The target was a histidine-containing phosphotransfer protein from Pentapetalae.

Target sequence: MEKKQLHRQIAVMRQSLFDQGYLDEQFVQLEELQDDANPNFVEEVATLYYRDSSRLIHNIEQALEKSPLDFHKLDSYMHQLKGSSSSIGAKKVKAECTQFREYCRTANGEG

Starting minibinder sequence: MEELSEAQQLIEQLAEIVEKLKEDEDEDEEKIEFLTFILEEARRIFERAKERGGGGSIAVALFPVFALAFLYAYLRKKDKNE

In silico complex, binder last:
């Protein structure tokens, strides 16, 4: 009973992330790769993504506090984050990176 | 705007799941401690995003993906114990 309740709660959360656009079909592909031979695959990929994205977010926050803004660094960090987000299916993060890079390109001249 | 409200709801959902996992003494304590740490980090990131305005939306979008992936993997391991 309690085990099935937890599964339902996680399934509801999972569906909510797809409905709100946080995840796309690439995440489903990762889930399908997890099997008896690779029983922790999603966890392992998520751990790598967590470490990489945490480092990138830290660097982005520091870069945003400096004046003048280093658009080269910001663009590079966003490029890296966009790539790893595509790999895990983090659709909304990928979209945010794309928009931020456009801001970097258009704001570069005026500052 | 709407993204911050959505992320807050997801954090609350994760918090409920983590509380239920803590009540089950047979659960993997190391995983529960890690999930609790992730939850606290998410709350910290969310509050910083609210204070700073714009740049936090990327960080807010990241956390629900982490939380779900870890919870999903945790439950898959639990299923194999039966």

Every structure and binding outcome described here was predicted, and none was measured.

Where the binder's glutamate 6 was changed to arginine, alanine 59 to leucine and valine 65 to glycine, predicted affinity was preserved. Arg6 hydrogen-bonded to target Gln20, while binder Glu3 took over the salt bridge to target Lys92. Gly65 gave up contact with target Leu23, a loss perhaps offset by Leu59 settling against target Ile57. The starting design remained the template, the best design so far and the basis of the next candidate.

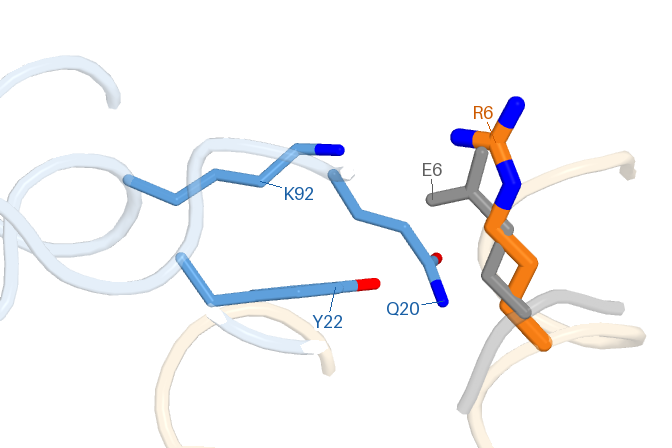
Glutamate 6 (gray) to arginine (orange), with target Gln20, Tyr22 and Lys92 in blue. Each close-up shows one of several predicted models, with close polar atoms joined by dashes; the text follows the consensus of the predictions, so the two can differ.

The next candidate changed leucine 10 to glycine, arginine 52 to lysine and leucine 75 to arginine, and was predicted to bind more loosely than the template. It could not be placed reliably on the target. Leu10 had rested against target Leu17 and Tyr22, and Leu75 against target His7 and Ile10, so lost hydrophobic contact was a plausible cause.

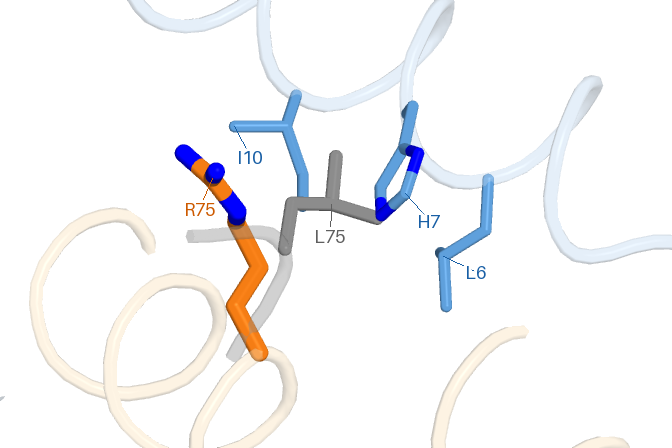
Leucine 75 to arginine, with target Leu6, His7 and Ile10.

Changing isoleucine 17 to valine, arginine 52 to valine and leucine 68 to glutamate weakened predicted binding. No dependable model of the complex emerged. Leu68 had lain among target Ile10, Arg14 and Leu17, where burying a carboxylate was probably costly despite the nearby arginine, although the other substitutions also altered interface residues.

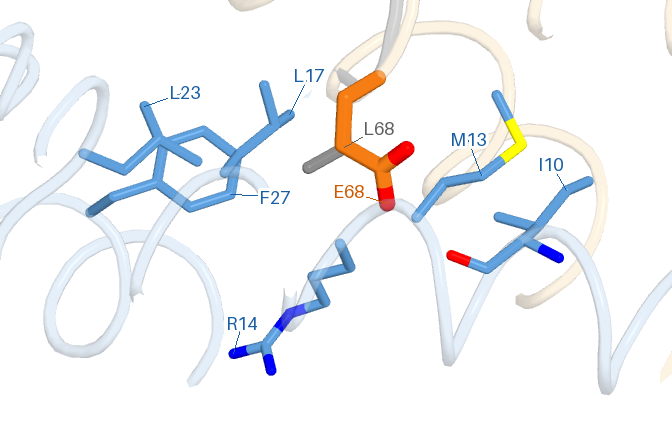
Leucine 68 to glutamate, with target Ile10, Arg14, Leu17 and Phe27.

A candidate changing lysine 20 to glutamate, tyrosine 72 to isoleucine and aspartate 79 to glutamate was compared with the template, and its computed binding was judged equivalent. Glu20 lost the lysine's hydrogen bond to target Gln9, whereas Ile72 gained packing against target Arg14, Phe27 and Glu31. These effects may have cancelled, and the template was kept.

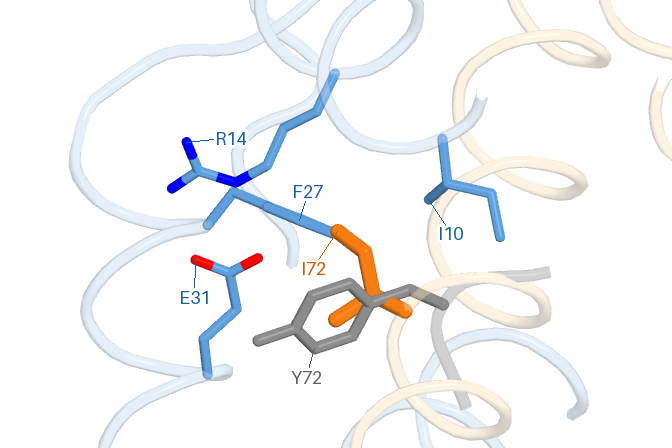
Tyrosine 72 to isoleucine, with target Arg14, Phe27 and Glu31.

Converting isoleucine 17 to glutamine, leucine 62 to tyrosine and glutamate 82 to glutamine brought a decline in predicted binding. The binder's placement became uncertain, leaving only the old contacts as evidence. Leu62 had fitted among target Tyr49, Ser53, Ile57 and Val93, where a tyrosine ring may have been too bulky. The glutamines replaced a nonpolar partner of target Leu6 and Ile10 and a charged partner of target Lys3.

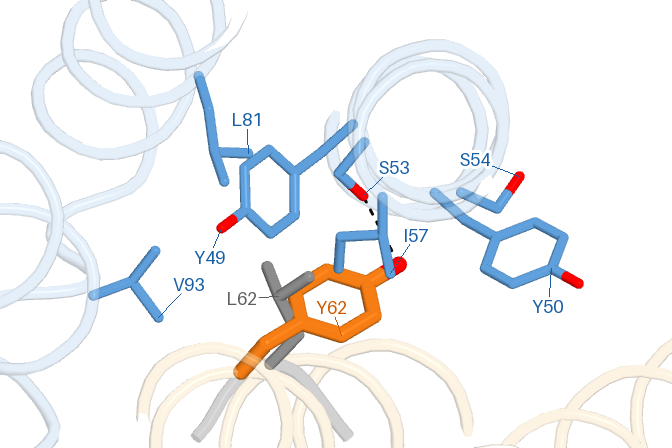
Leucine 62 to tyrosine, with target Tyr49, Ser53, Ile57 and Val93.

Where glutamate 6 was changed to asparagine, leucine 10 to phenylalanine and alanine 59 to isoleucine, modelled affinity held steady. In the binder's first helix, Asn6 hydrogen-bonded to target Gln20, and Phe10 kept target Leu17 while exchanging Tyr22 for Met13. Ile59 reached target Ile57. Position 10 apparently accepted a larger hydrophobic group, but nothing was carried forward.

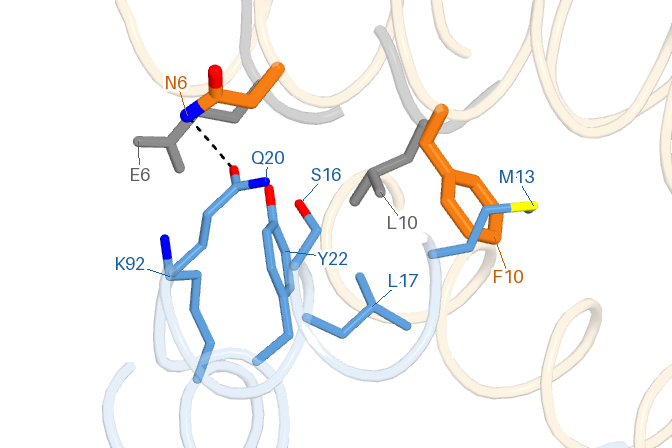
Leucine 10 to phenylalanine and glutamate 6 to asparagine, with target Met13, Leu17 and Gln20.

Under evaluation next were leucine 21 to glutamine, serine 57 to glutamate and leucine 75 to valine, which gave a looser predicted binder than the template. No trustworthy bound arrangement was found. Ser57 had hydrogen-bonded to target Glu96, which a glutamate might repel, but that effect could not be separated from those of the two leucine replacements.

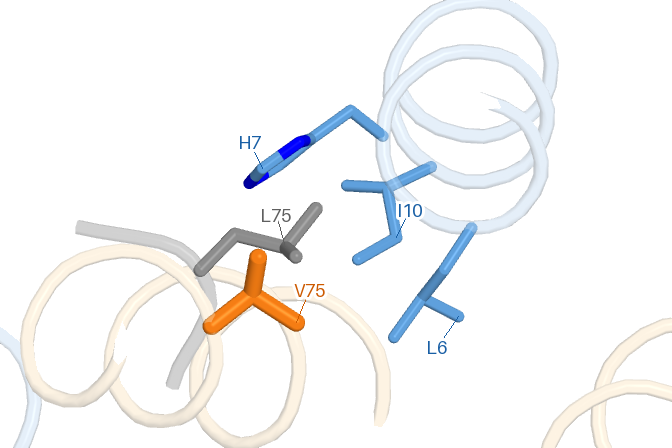
Leucine 75 to valine, with target Leu6, His7 and Ile10.

Changing alanine 7 to histidine, leucine 10 to methionine and alanine 59 to phenylalanine left predicted binding essentially unchanged. His7 hydrogen-bonded to target Tyr22 as Met10 lost contact with that ring, and Phe59 spread across target Ile57, Glu61 and Leu64. Enlarging position 59 had again added contact without evident benefit, and the template stood.

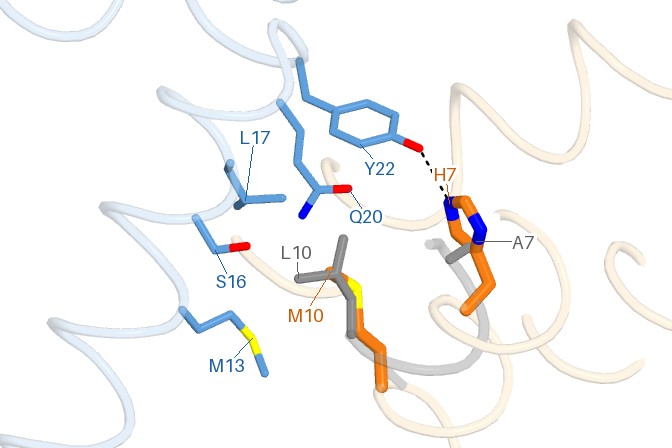
Leucine 10 to methionine and alanine 7 to histidine, with target Leu17 and Tyr22.

A candidate changing glutamate 6 to alanine, isoleucine 58 to leucine and arginine 76 to lysine was set against the template. Its predicted binding was about the same, and it was not adopted. Leu58 retained target Met78 and Glu96 and added Leu81, Val93 and Cys97. Against this, Ala6 lost the salt bridge to target Lys92, and Lys76 only grazed target Gln34.

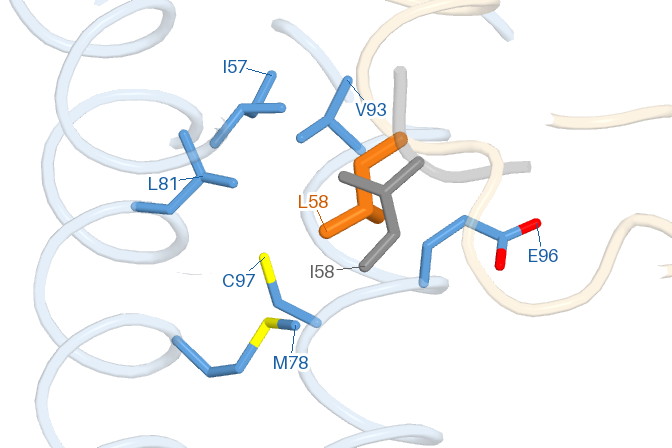
Isoleucine 58 to leucine, with target Met78, Leu81, Val93 and Cys97.

Converting glutamate 2 to lysine, glutamate 3 to aspartate and leucine 62 to glutamate yielded an improvement in predicted binding. In the third helix, Leu62 had merely lain against target Tyr49 and Ser53, whereas Glu62 hydrogen-bonded to both, suggesting that their hydroxyls favored a polar partner. Asp3 formed a salt bridge with target Lys92 but remained near the like-charged target Glu96, and Lys2 made no lasting contact. No substitution was tested alone, and all three entered the template.

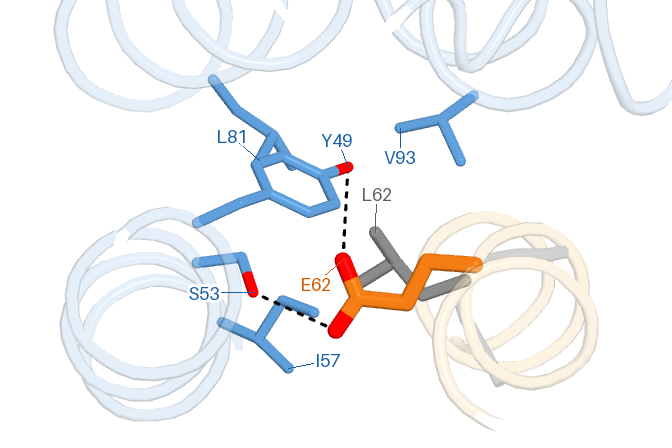
Leucine 62 to glutamate, with target Tyr49, Ser53 and Val93.

Where leucine 68, phenylalanine 70 and arginine 76 were each changed to tyrosine, predicted affinity climbed. Tyr68 kept the leucine's contacts with target Arg14, Leu17 and Phe27 and extended to Leu23. Tyr70 added contact with target Ala46 and hydrogen bonds to target Thr47, which a phenylalanine ring, lacking the hydroxyl, could not offer. Tyr76 lay against target Gln34 instead of Pro39. Fuller packing and polar pairing probably both contributed, and this candidate became the template.

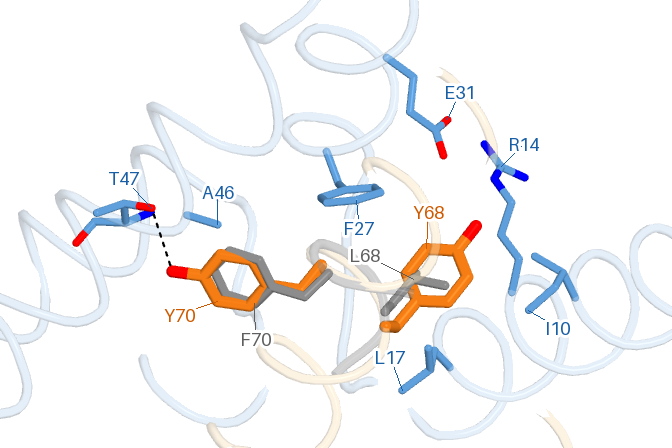
Leucine 68 and phenylalanine 70 to tyrosine, with target Arg14, Leu17, Phe27, Ala46 and Thr47.

The following candidate changed glutamine 13 to methionine, tyrosine 72 to histidine and tyrosine 76 to lysine, and was computed to bind far more loosely than the template. Tyr72 had covered target Glu31 and Val42, and Tyr76 target Gln34, but their replacements scarcely reached the target. The methionine's added contact with target Val12 apparently could not make up for the two broad rings.

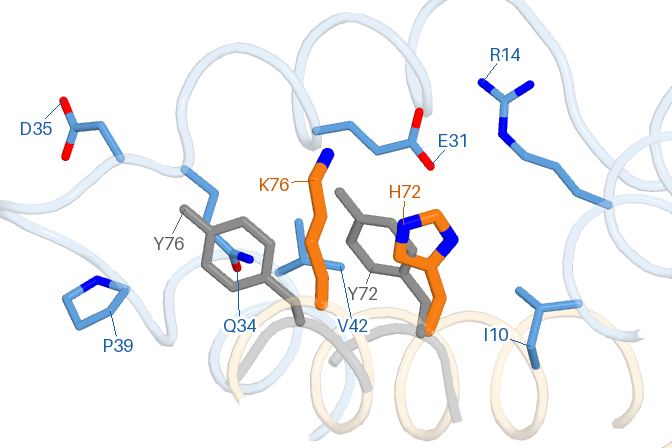
Tyrosine 72 to histidine and tyrosine 76 to lysine, with target Glu31, Gln34 and Val42.

Changing alanine 61 to valine, tyrosine 68 to isoleucine and alanine 73 to serine greatly weakened predicted binding. Ile68 met target Ile10 and Met13 but no longer Leu23 or Phe27, and Val61 left target Lys92 and Val93 for Tyr22. Although Ser73 gained a hydrogen bond to target Gln34, binder Glu62 lost its bond to target Tyr49. The branched side chains may have shifted the seating of the third helix.

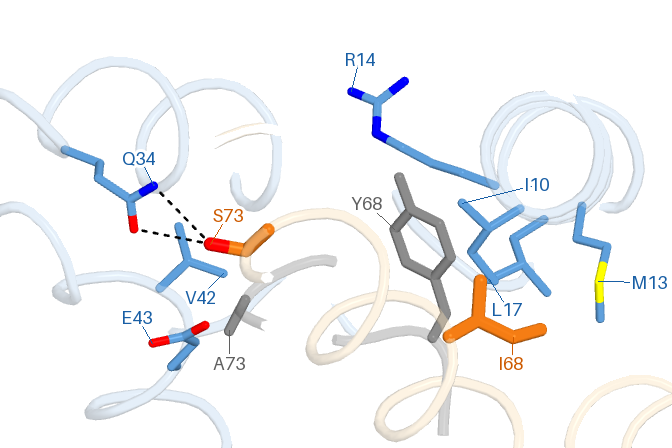
Tyrosine 68 to isoleucine and alanine 73 to serine, with target Ile10, Met13, Gln34 and Val42.

A candidate changing lysine 20 to phenylalanine, serine 57 to valine and tyrosine 72 to valine was assessed, and its modelled binding was judged far worse than the template's. Val57 lost contact with target Glu96, and Val72 only brushed target Glu31 and Gln34. Phe20 met target Gln5 instead of Met1, while binder Leu10, Gln13 and Leu14 all lost their packing against target Met13. Isoleucine had been tolerated at position 72 in an earlier template, so valine may have been too short, or the damage may have arisen elsewhere.

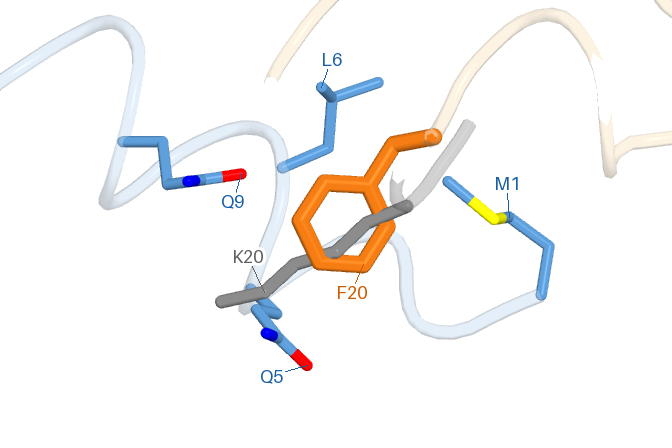
Lysine 20 to phenylalanine, with target Met1, Gln5, Leu6 and Gln9.

Converting alanine 7 to methionine, phenylalanine 63 to arginine and leucine 71 to proline produced a steep decline in predicted binding. Met7 remained peripheral, and Arg63 kept contact with target Tyr50 while adding a hydrogen bond to target Ser54. Pro71, which largely lost touch with target Ile10, was the likeliest cause, since proline lacks the backbone amide hydrogen that a helix needs. Binder Glu62 again lost its bond to target Tyr49.

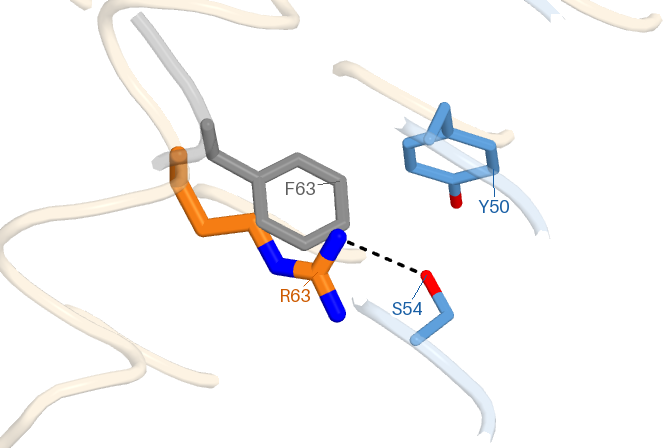
Phenylalanine 63 to arginine, with target Tyr50 and Ser54.

Where isoleucine 58 was changed to glutamate, lysine 78 to arginine and glutamate 82 to lysine, computed affinity fell sharply. Ile58 had occupied a hydrophobic patch formed by target Ile57, Met78 and Leu81. Glu58 left it and sat beside target Glu96, where the charges presumably repelled. At the binder's C-terminus, Lys82 forfeited the salt bridge to target Lys3, although Arg78 now leaned against that residue.

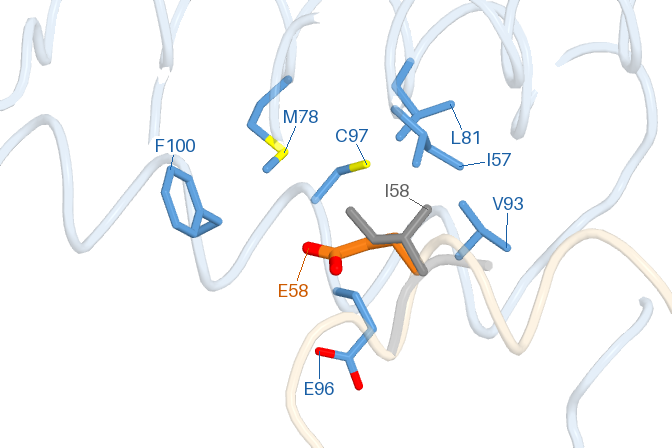
Isoleucine 58 to glutamate, with target Ile57, Met78, Leu81 and Glu96.

Evaluated next were glutamate 6 to methionine, glutamate 16 to alanine and leucine 75 to valine, which gave a tighter predicted binder than the template. Met6 lay against target Gln20 and Tyr22, which Glu6 had only skimmed in this template. Val75 contacted target Leu6 as well as Ile10, and Ala16 stayed clear of the interface. All three were carried forward. Val75 had also appeared in a candidate that fared worse, so either its companions caused that loss or its effect depended on context.

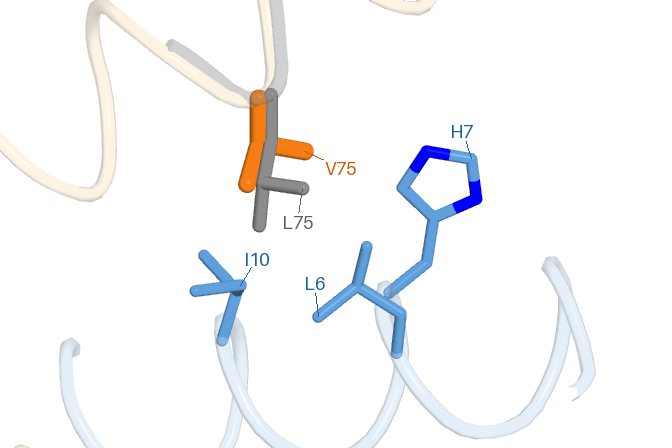
Leucine 75 to valine, with target Leu6, His7 and Ile10.

Changing alanine 7 to lysine, proline 64 to alanine and tyrosine 68 to asparagine severely weakened predicted binding. Positions 7 and 64 both loosened their hold on target Tyr22, losing a backbone hydrogen bond and a packing contact, respectively. Asn68 hydrogen-bonded to the backbone of target Arg14 but no longer reached target Ile10, Leu23 or Phe27. A small amide was probably a poor exchange for a ring spanning this nonpolar surface.

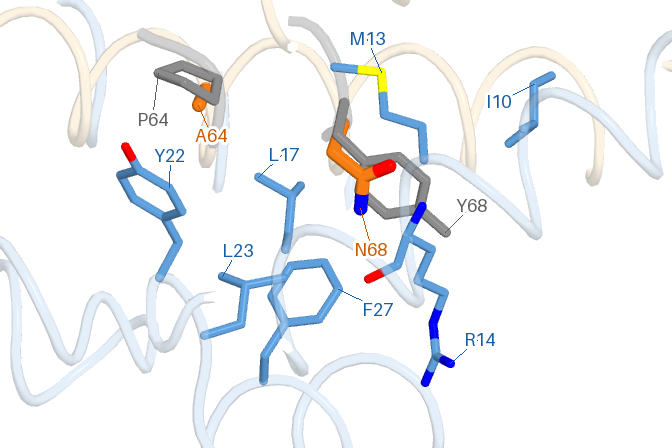
Tyrosine 68 to asparagine and proline 64 to alanine, with target Arg14, Tyr22, Leu23 and Phe27.

The best design was therefore the template carrying Lys2, Asp3, Met6, Ala16, Glu62, Tyr68, Tyr70, Val75 and Tyr76. Its interface was modelled with confidence, and it was predicted to bind far better than the starting design.

Final sequence: MKDLSMAQQLIEQLAAIVEKLKEDEDEDEEKIEFLTFILEEARRIFERAKERGGGGSIAVAEFPVFAYAYLYAYVYKKDKNE

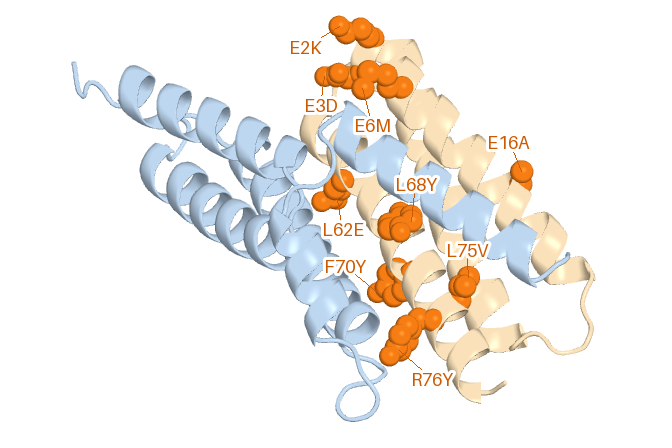
The final complex, with the target pale blue, the binder pale orange and side chains that differ from the start as orange spheres.

The predictions favored a binder whose third helix carried most of the interface, although each positional preference was inferred from substitutions made in groups. Nonpolar patches were best met by isoleucine or leucine at position 58, against target Met78 and Leu81, and by tyrosine at 68, across target Leu17, Leu23 and Phe27. Hydroxyl-bearing sites were matched by glutamate at 62, for target Tyr49 and Ser53, and tyrosine at 70, for target Thr47. Alanine at 61, tyrosines at 72 and 76, and aliphatic residues at 71 and 75 completed this face. Support came from methionine at 6 and a hydrophobic residue at 10, near target Tyr22, and from acidic residues at 3 and 82, opposite target Lys92 and Lys3, respectively.

The predictions disfavored candidates with charge at binder positions 58, 68 or 75, a bulky ring at 62, a replacement for serine at 57, or proline at 71. They also disfavored giving up the tyrosines at 68, 72 and 76 once these were seated against the target, while extra bulk at 59 brought no evident gain.